# Substitutions in a minibinder against phosphonoacetate hydrolase

Our target is phosphonoacetate hydrolase from Oceanospirillaceae, possibly just one domain of it.

Target sequence: MSKGHAKHQERHHGLSQFGKDLIRRCGSKCELCEAHGVKLTVYEVPPIESDPNYDQCLMLCETCTGQLDKPRTIEPSYWHFLASTMWSDLAPVKIISIALLQHLSVKEDWAAGLLEQVYIDQEEQVWLDQIDLF

Starting minibinder: SVEEELREAKELRDALSEAYKKAMWKITKAFRDRVDELHDKGVITKEEREDYFMAFLEFQYAPHREYRAVIDPIVERVRRLERELERLRGRRGR

Structure prediction before any mutation:
């Protein structure tokens, strides 16, 4: 308890230090669906390491995190905006979008079609290969 | 040199890819924003929004084909130069 508790507290403090910068970056909108006026939380795109990494963090609404945390609840039509976010120059947005498209492409022809258009460099492919969300 | 040619080819590939990515980001965001606005205002139904979005996805294939026609020869040139550099470095290591 004591050792694991202290480590969680150090990690939590690291994430909270990102908070002001993340709010400024997202403009108080969900960085995936762009909803505004909703509760936003920090979402970490895997892999989750002992030290948090700002470049893996997203500010997301509960609708997005709810479906990401429970993949069986994913409503495909909600995610049509991935056709836009897959082009984002914000790396964690682009990467999570492509991971979602890969998951959706099993049953959704539109997602499979979008994946034909992506260009992923070597560094991005290494990151994408480490994502185990679905 | 092979090294300088490789650097120049990569810079060209990256510049063209970045320009295309930025154009697609702006276009897809603008389309999404407009369609979502029309749906939120009740001008179009949920089903009509989905139909417009699917038509837009089909429209993307044409500019993507034109982009690939330009970028693919550059990517292939990069791959050839990388293999040549690796071959030259392997000879020096022997």
């Amino acid at each position: 308890m004591s050792k694991g508790h202290a480590k969680h507290q150090e990690r939590h403090h690291g994430l909270s230090q990102f908070g002001k910068d993340l709010i400024r970056r997202c403009g108080s909108k969900c960085e995936l669906c762009e909803a505004h006026g909703v509760k936003l939380t920090v979402y970490e795109v895997p892999p989750i390491e002992s030290d948090p990494n700002y470049d893996q963090c997203l500010m997301l609404c509960e609708t997005c995190t709810g479906q990401l945390d429970k993949p069986r609840t994913i409503e495909p039509s909600y995610w049509h905006f991935l056709a836009s976010t897959m082009w984002s120059d914000l790396a964690p947005v682009k990467i999570i979008s492509i991971a979602l498209l890969q998951h959706l492409s099993v049953k959704e022809d539109w997602a499979a079609g979008l994946l034909e258009q992506v260009y992923i460099d070597q560094e991005e492919q290494v990151w994408l290969d480490q994502i185990d969300l679905f | 040199s092979v090294e300088e040619e490789l650097r120049e080819a990569k810079e060209l590939r990256d510049a063209l890819s970045e320009a295309y990515k930025k154009a697609m980001w702006k276009i897809t965001k603008a389309f999404r924003d407009r369609v979502d606005e029309l749906h939120d205002k009740g001008v179009i139904t949920k089903e009509e929004r989905e139909d417009y979005f699917m038509a837009f996805l089909e429209f993307q294939y044409a500019p993507h084909r034109e982009y690939r026609a330009v970028i693919d020869p550059i990517v292939e040139r990069v791959r050839r130069l990388e293999r040549e550099l690796e071959r030259l470095r392997g000879r020096r290591g022997r």

Every structure and binding effect here is computed rather than measured.

## Met54Phe

We begin on the binder's second helix, where Met54 rests against the target's Trp110. With phenylalanine there, computed binding goes up sharply.

Phe54 keeps Trp110 and also reaches the target's His80, so a flat ring probably fills the space between these aromatics better than methionine does. Elsewhere, binder Phe53 picks up Trp110, and binder Arg32 forms a salt bridge with target Glu34. This mutant becomes the parent sequence, our name for the best design so far, on which each new mutant is built and against which it is judged.

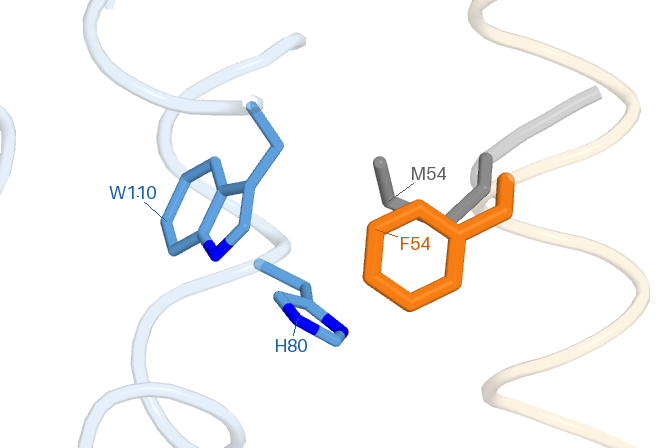
Met54Phe beside target His80 and Trp110, with the old side chain in gray, the new one in orange and target residues in blue. In every panel, a dashed line is a polar contact in that particular model; only those that persist from model to model count as bonds in the text.

## Arg32Val

On the first helix, Arg32 hydrogen-bonds to the target's backbone at Leu32 and Cys33, lies against Phe81 and Glu34, and pairs with the latter's charge. Valine is predicted to diminish binding severely.

The mutant has no reliable placement on the target. Presumably a short, nonpolar side chain cannot replace arginine's reach, charge and hydrogen bonds. We keep Arg32.

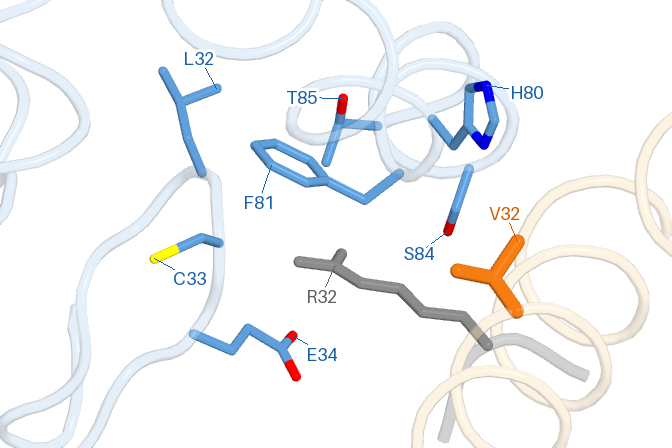
Arg32Val near target Leu32, Cys33, Glu34 and Phe81.

## Lys21Glu

Lys21, also on the first helix, leans on the target's Trp87. Reversing its charge is expected to reduce affinity greatly.

No trustworthy pose emerges, so we can only speculate that a carboxylate sits poorly beside that tryptophan and the target's nearby Asp89. The parent sequence stands.

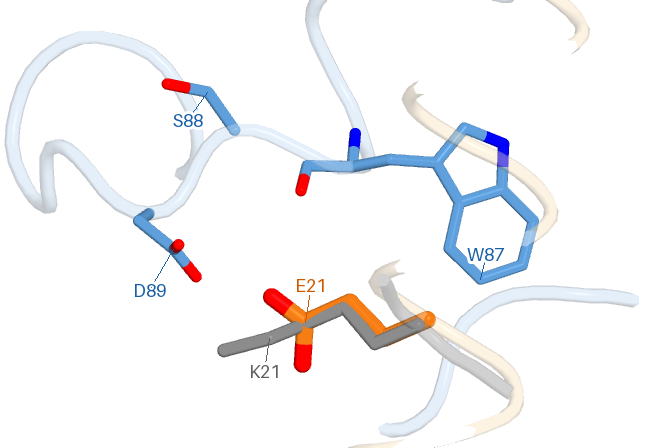
Lys21Glu, laid onto the earlier design's pose, with target Trp87, Ser88 and Asp89.

## Ser1Gly + Phe54Asp + His64Lys

Ser1, at the binder's tip, has no stable partner. On the second helix, Phe54 touches target His80 and Trp110, and His64 touches target Gln117. Computed binding goes down steeply for this triple mutant.

Its position on the target is uncertain. Putting a charge between two aromatic rings makes Asp54 a natural suspect, but we cannot separate the three substitutions, and none is retained.

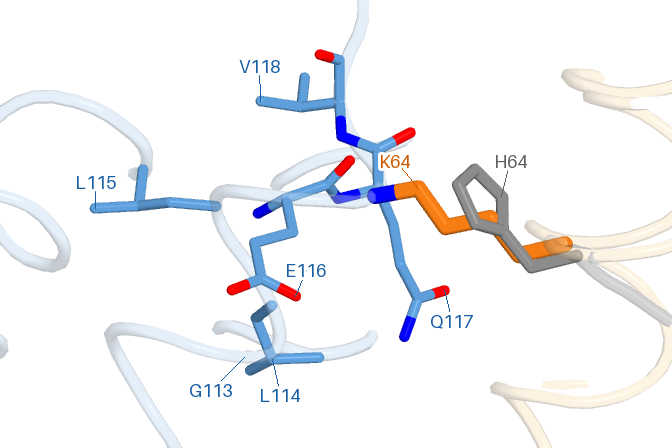
His64Lys, superimposed on the earlier design's pose, near target Glu116 and Gln117.

## Phe53Asn + His64Ala + Arg68Phe

All three lie on the second helix. Phe53 contacts target His80 and Trp110, His64 meets target Gln117, and Arg68 has no lasting contact. Together, the substitutions are predicted to diminish binding greatly.

Again there is no dependable pose. Lost aromatic packing could be responsible, though this mutant alone cannot tell us. We set it aside.

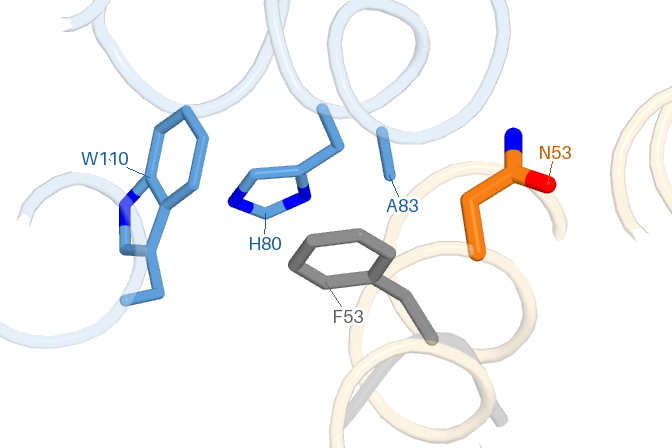
Phe53Asn in the triple mutant, with target His80, Ala83 and Trp110.

## Phe53Asn

Now we take Phe53Asn by itself, removing the ring that sits against target His80 and Trp110. The expected reduction in affinity is large.

Asn53 only grazes His80, and binder Glu50 loses that histidine, while binder Asp36 ends up near the like charge of target Glu34. A small polar amide apparently cannot cover this aromatic patch. That could be enough to account for the preceding triple mutant, whatever its other substitutions do. Phe53 stays.

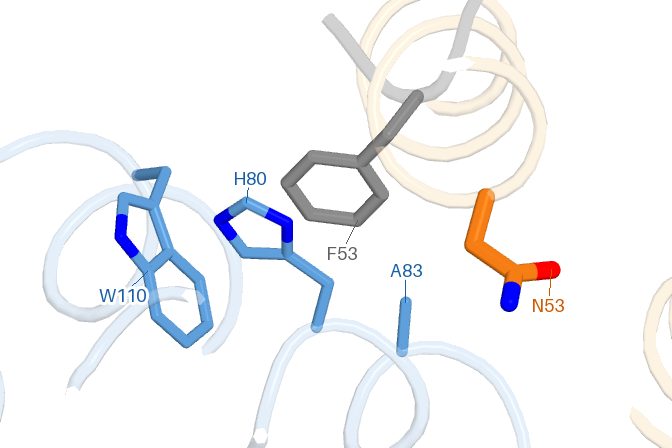
Phe53Asn alone, facing target His80, Ala83 and Trp110.

## Ala15Glu

Ala15 sits on the first helix and makes no consistent contact with the target. When it becomes glutamate, computed binding goes up.

Glu15 has no steady partner either, so the contacts do not explain the gain. We carry it into the parent sequence.

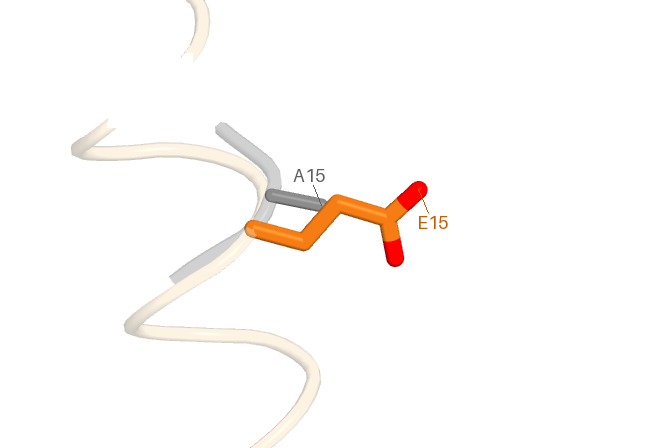
Ala15Glu, with no target residue close enough to be drawn.

## Thr28Ser

Thr28, on the first helix, hydrogen-bonds to the target's Ser84 and nestles against both Ser84 and Trp87. Trimming it to serine is predicted to diminish binding dramatically.

Ser28 still touches Ser84, but the hydrogen bond and the tryptophan contact are gone. Serine has a hydroxyl too, so threonine's methyl group may both add packing and help aim that hydroxyl. We stay with threonine.

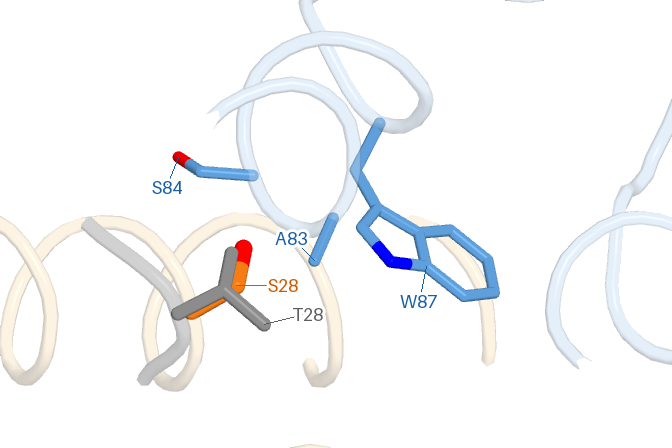
Thr28Ser next to target Ala83, Ser84 and Trp87.

## Ser17Val + Lys21Ala + Lys46Arg

On the first helix, Ser17 has no regular partner, while Lys21 touches target Trp87 and sits near the like charge of target Lys94. On the second, Lys46 forms a salt bridge with target Glu75. The combination is expected to enhance affinity.

Val17 now packs against the target's Tyr119, and binder Arg13 joins it, adding a hydrogen bond. Ala21 only brushes Trp87, Arg46 gives up the salt bridge and skims target Ser77, and binder Thr28 loses Trp87. The new grip on Tyr119 and relief of charge repulsion are both plausible reasons, but no single substitution can take the credit. Since alanine is tolerated here, the earlier Lys21Glu result may reflect the added acid more than the missing lysine. All three enter the parent sequence.

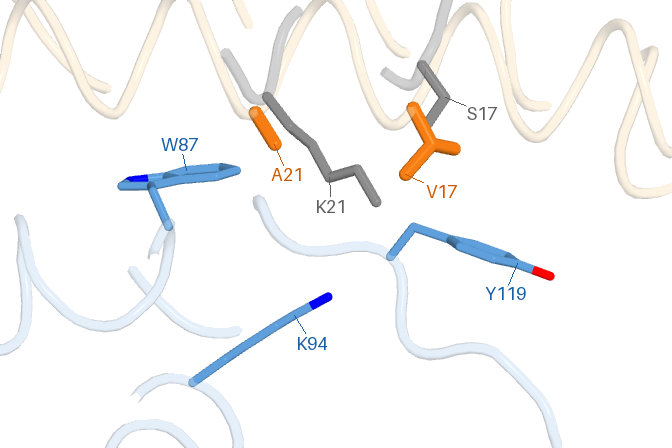
Lys21Ala and Ser17Val with target Trp87, Lys94 and Tyr119.

## Phe54Trp

We return to Phe54, which bridges target His80 and Trp110, and enlarge its ring. Computed binding goes down.

Trp54 holds Trp110 but loses His80. Like the original methionine, it engages only one of the pair, which suggests that fit matters more than bulk. Phenylalanine remains.

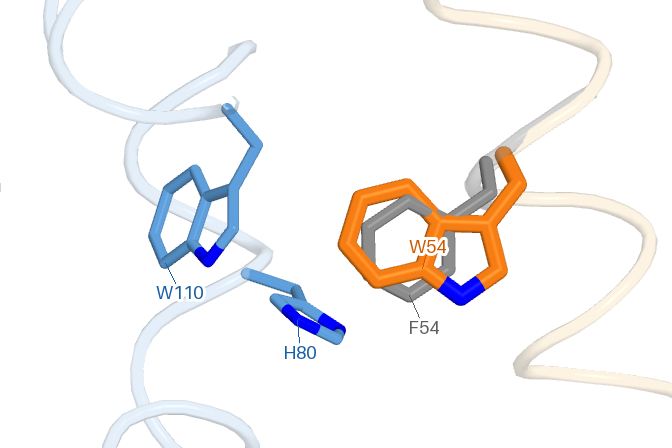
Phe54Trp with target His80 and Trp110.

## Arg32Leu

Arg32 still has its salt bridge to target Glu34, its hydrogen bonds to the neighboring target backbone and its packing against Phe81. Leucine here is expected to reduce affinity.

Of those partners, only Phe81 survives. Binder Arg46 and Arg49 find polar contacts with target Glu75 and His80, but binder Thr28 loses its hydrogen bond and Phe54 slips off His80. Leucine and valine both lack arginine's polar head, which likely explains why both fall short. Arg32 is retained.

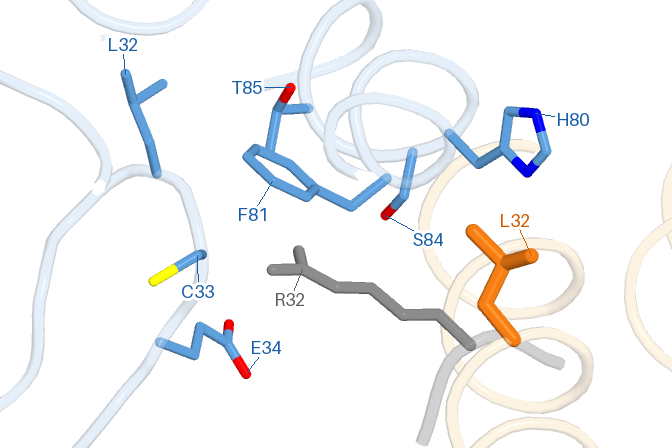
Arg32Leu among target Leu32, Cys33, Glu34 and Phe81.

## Arg13Val

Arg13, early in the first helix, lies against the target's Tyr119 and hydrogen-bonds to it. With valine in its place, we see a steep drop in computed binding.

Val13 has no persistent contact, and farther along the helix Trp25 loses target Ser84. Valine is probably too short to reach the tyrosine, and its side chain cannot hydrogen-bond. The parent sequence keeps arginine.

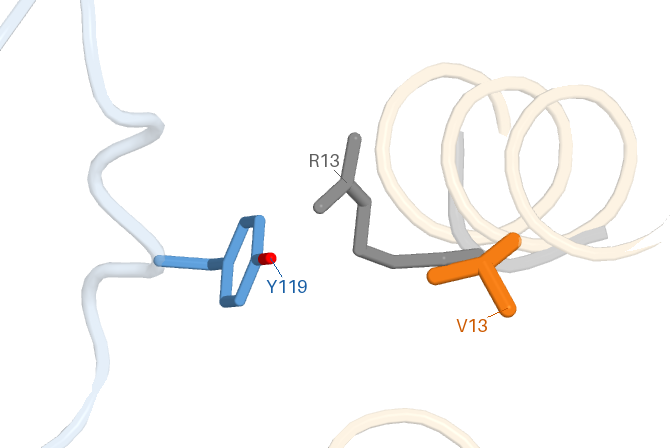
Arg13Val and target Tyr119.

## His64Gly

His64 rests on the target's Gln117 and, in the current parent sequence, hydrogen-bonds to the backbone of target Glu116. Removing its side chain is predicted to boost binding.

Gly64 scarcely meets Gln117, but its neighbors rearrange. Binder Arg68 now contacts Gln117, while binder Tyr61 leaves that residue, packs against target Leu114 and hydrogen-bonds to the backbone of Trp110. Glycine usually costs helix stability, yet here the freed space may let the neighbors settle better. Lysine and alanine at this position came with other substitutions, so they do not test that idea. Gly64 is carried forward.

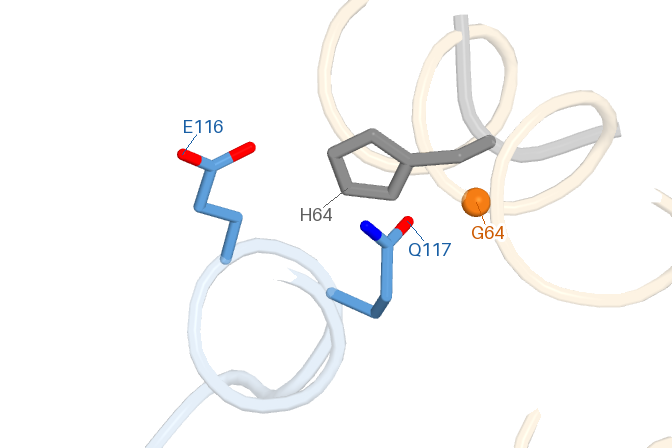
His64Gly opposite target Glu116 and Gln117.

## Gln60Asp

Gln60, on the second helix, hydrogen-bonds to the backbone of the target's Ala83. Computed binding goes down when aspartate replaces it.

Asp60 instead hydrogen-bonds to target Trp87 and touches Leu114, while binder Glu50 and Phe53 both lose target His80. Aspartate cannot donate a hydrogen bond to a backbone carbonyl as glutamine can, and its new contacts seem not to compensate. We keep Gln60.

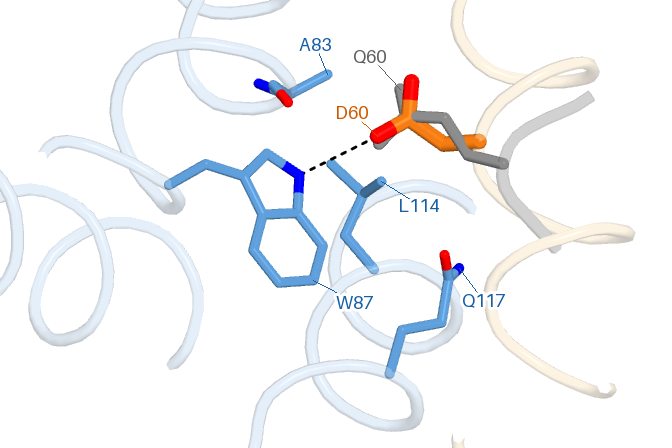
Gln60Asp with target Ala83, Trp87, Leu114 and Gln117.

## Lys29Asn

Lys29, on the first helix, forms a salt bridge with the target's Glu34. Asparagine leaves computed binding essentially unchanged.

Asn29 makes only glancing contact with target Glu34 and Ser84, and the backbone of binder Thr28 gains a hydrogen bond to Ser84. The lysine's salt bridge may be dispensable because Arg32 already pairs with that glutamate. With no clear gain, the parent sequence is left as it is.

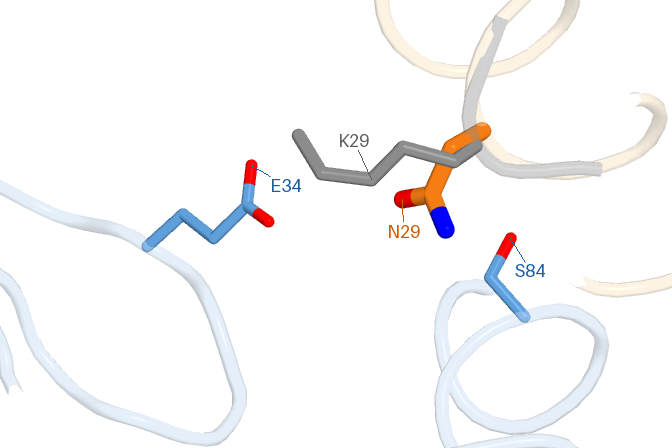
Lys29Asn near target Glu34 and Ser84.

## Tyr20Arg

Tyr20 is another first-helix residue lying against the target's Trp87. Swapping it for arginine is expected to reduce affinity by a wide margin.

Arg20 still touches Trp87 and even adds a hydrogen bond to target Gln117. But binder Phe53 loses target His80 and Trp110, and binder Glu50 loses His80. The tyrosine ring may help seat both helices, so that one extra hydrogen bond is a poor trade. Tyr20 stays.

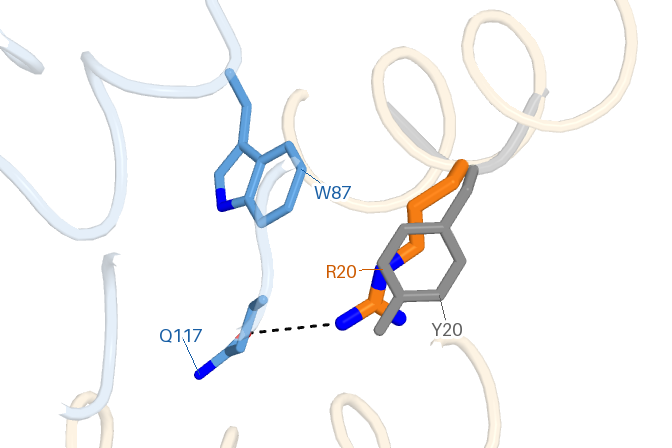
Tyr20Arg with target Trp87 and Gln117.

## Glu50Leu + Phe53Asp + Glu82Ile

Along the second helix, Glu50 touches target His80, Phe53 touches His80 and Trp110, and Glu82 just brushes target Gln122. This mutant is predicted to diminish binding heavily.

Leu50 and Ile82 find no stable partners, and Asp53 hardly reaches His80. Binder Phe54 also loses Trp110, and Arg13 loses target Tyr119. Given Phe53Asn, we suspect the missing ring, although the other two substitutions may contribute. None is adopted.

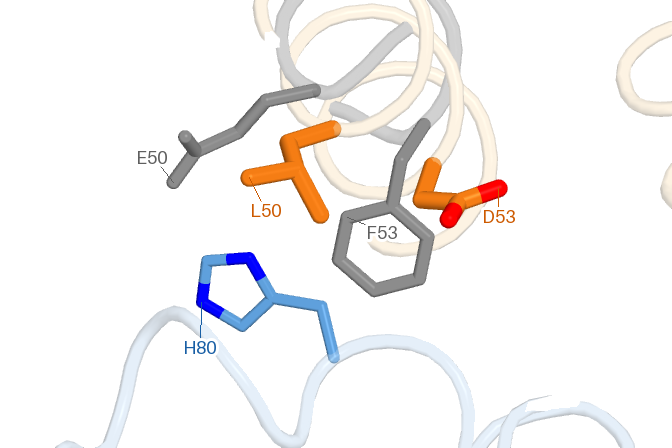
Phe53Asp and Glu50Leu near target His80, with the old binder laid onto the new pose.

## What this target wants from a binder

The best design overall carries Ala15Glu + Ser17Val + Lys21Ala + Lys46Arg + Met54Phe + His64Gly. Its interface is confidently modelled, and its computed binding is far above that of the starting design.

Final minibinder: SVEEELREAKELRDELVEAYAKAMWKITKAFRDRVDELHDKGVITREEREDYFFAFLEFQYAPGREYRAVIDPIVERVRRLERELERLRGRRGR

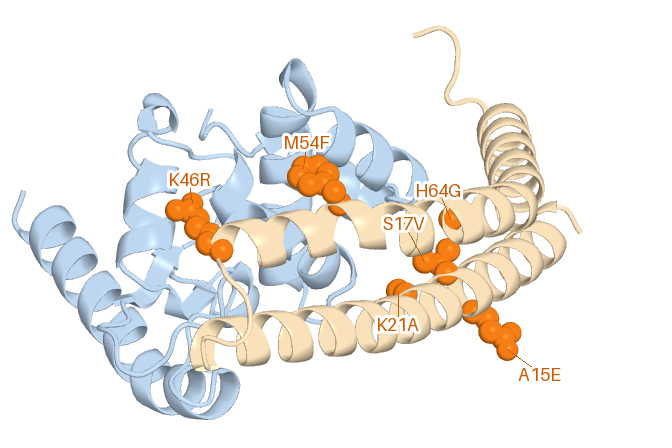
The whole final complex, with the target in pale blue, the binder in pale orange and side chains that differ from the start as orange spheres.

The predictions favor a binder that covers the target's aromatic side chains. Target His80 and Trp110 are best served by phenylalanines at binder positions 53 and 54, with Leu57 also on Trp110. Target Trp87 takes the bulky Tyr20, Met24 and Trp25. Target Tyr119 is met by Arg13 and Val17 from one helix and by Arg68, Ile71 and Val75 from the other.

Around that packing, the predictions favor polar groups with the right reach: binder Arg32 for target Glu34 and the adjoining backbone, Thr28 for target Ser84, and Gln60 for the backbone of target Ala83. Glycine at binder position 64 appears to leave room for Tyr61 and Arg68, whereas the salt bridge from Lys29 looks optional.

They argue against small polar residues at binder position 53, tryptophan at 54, arginine at 20, acids at 21 or 60, serine at 28, and shorter nonpolar replacements for the arginines at 13 and 32.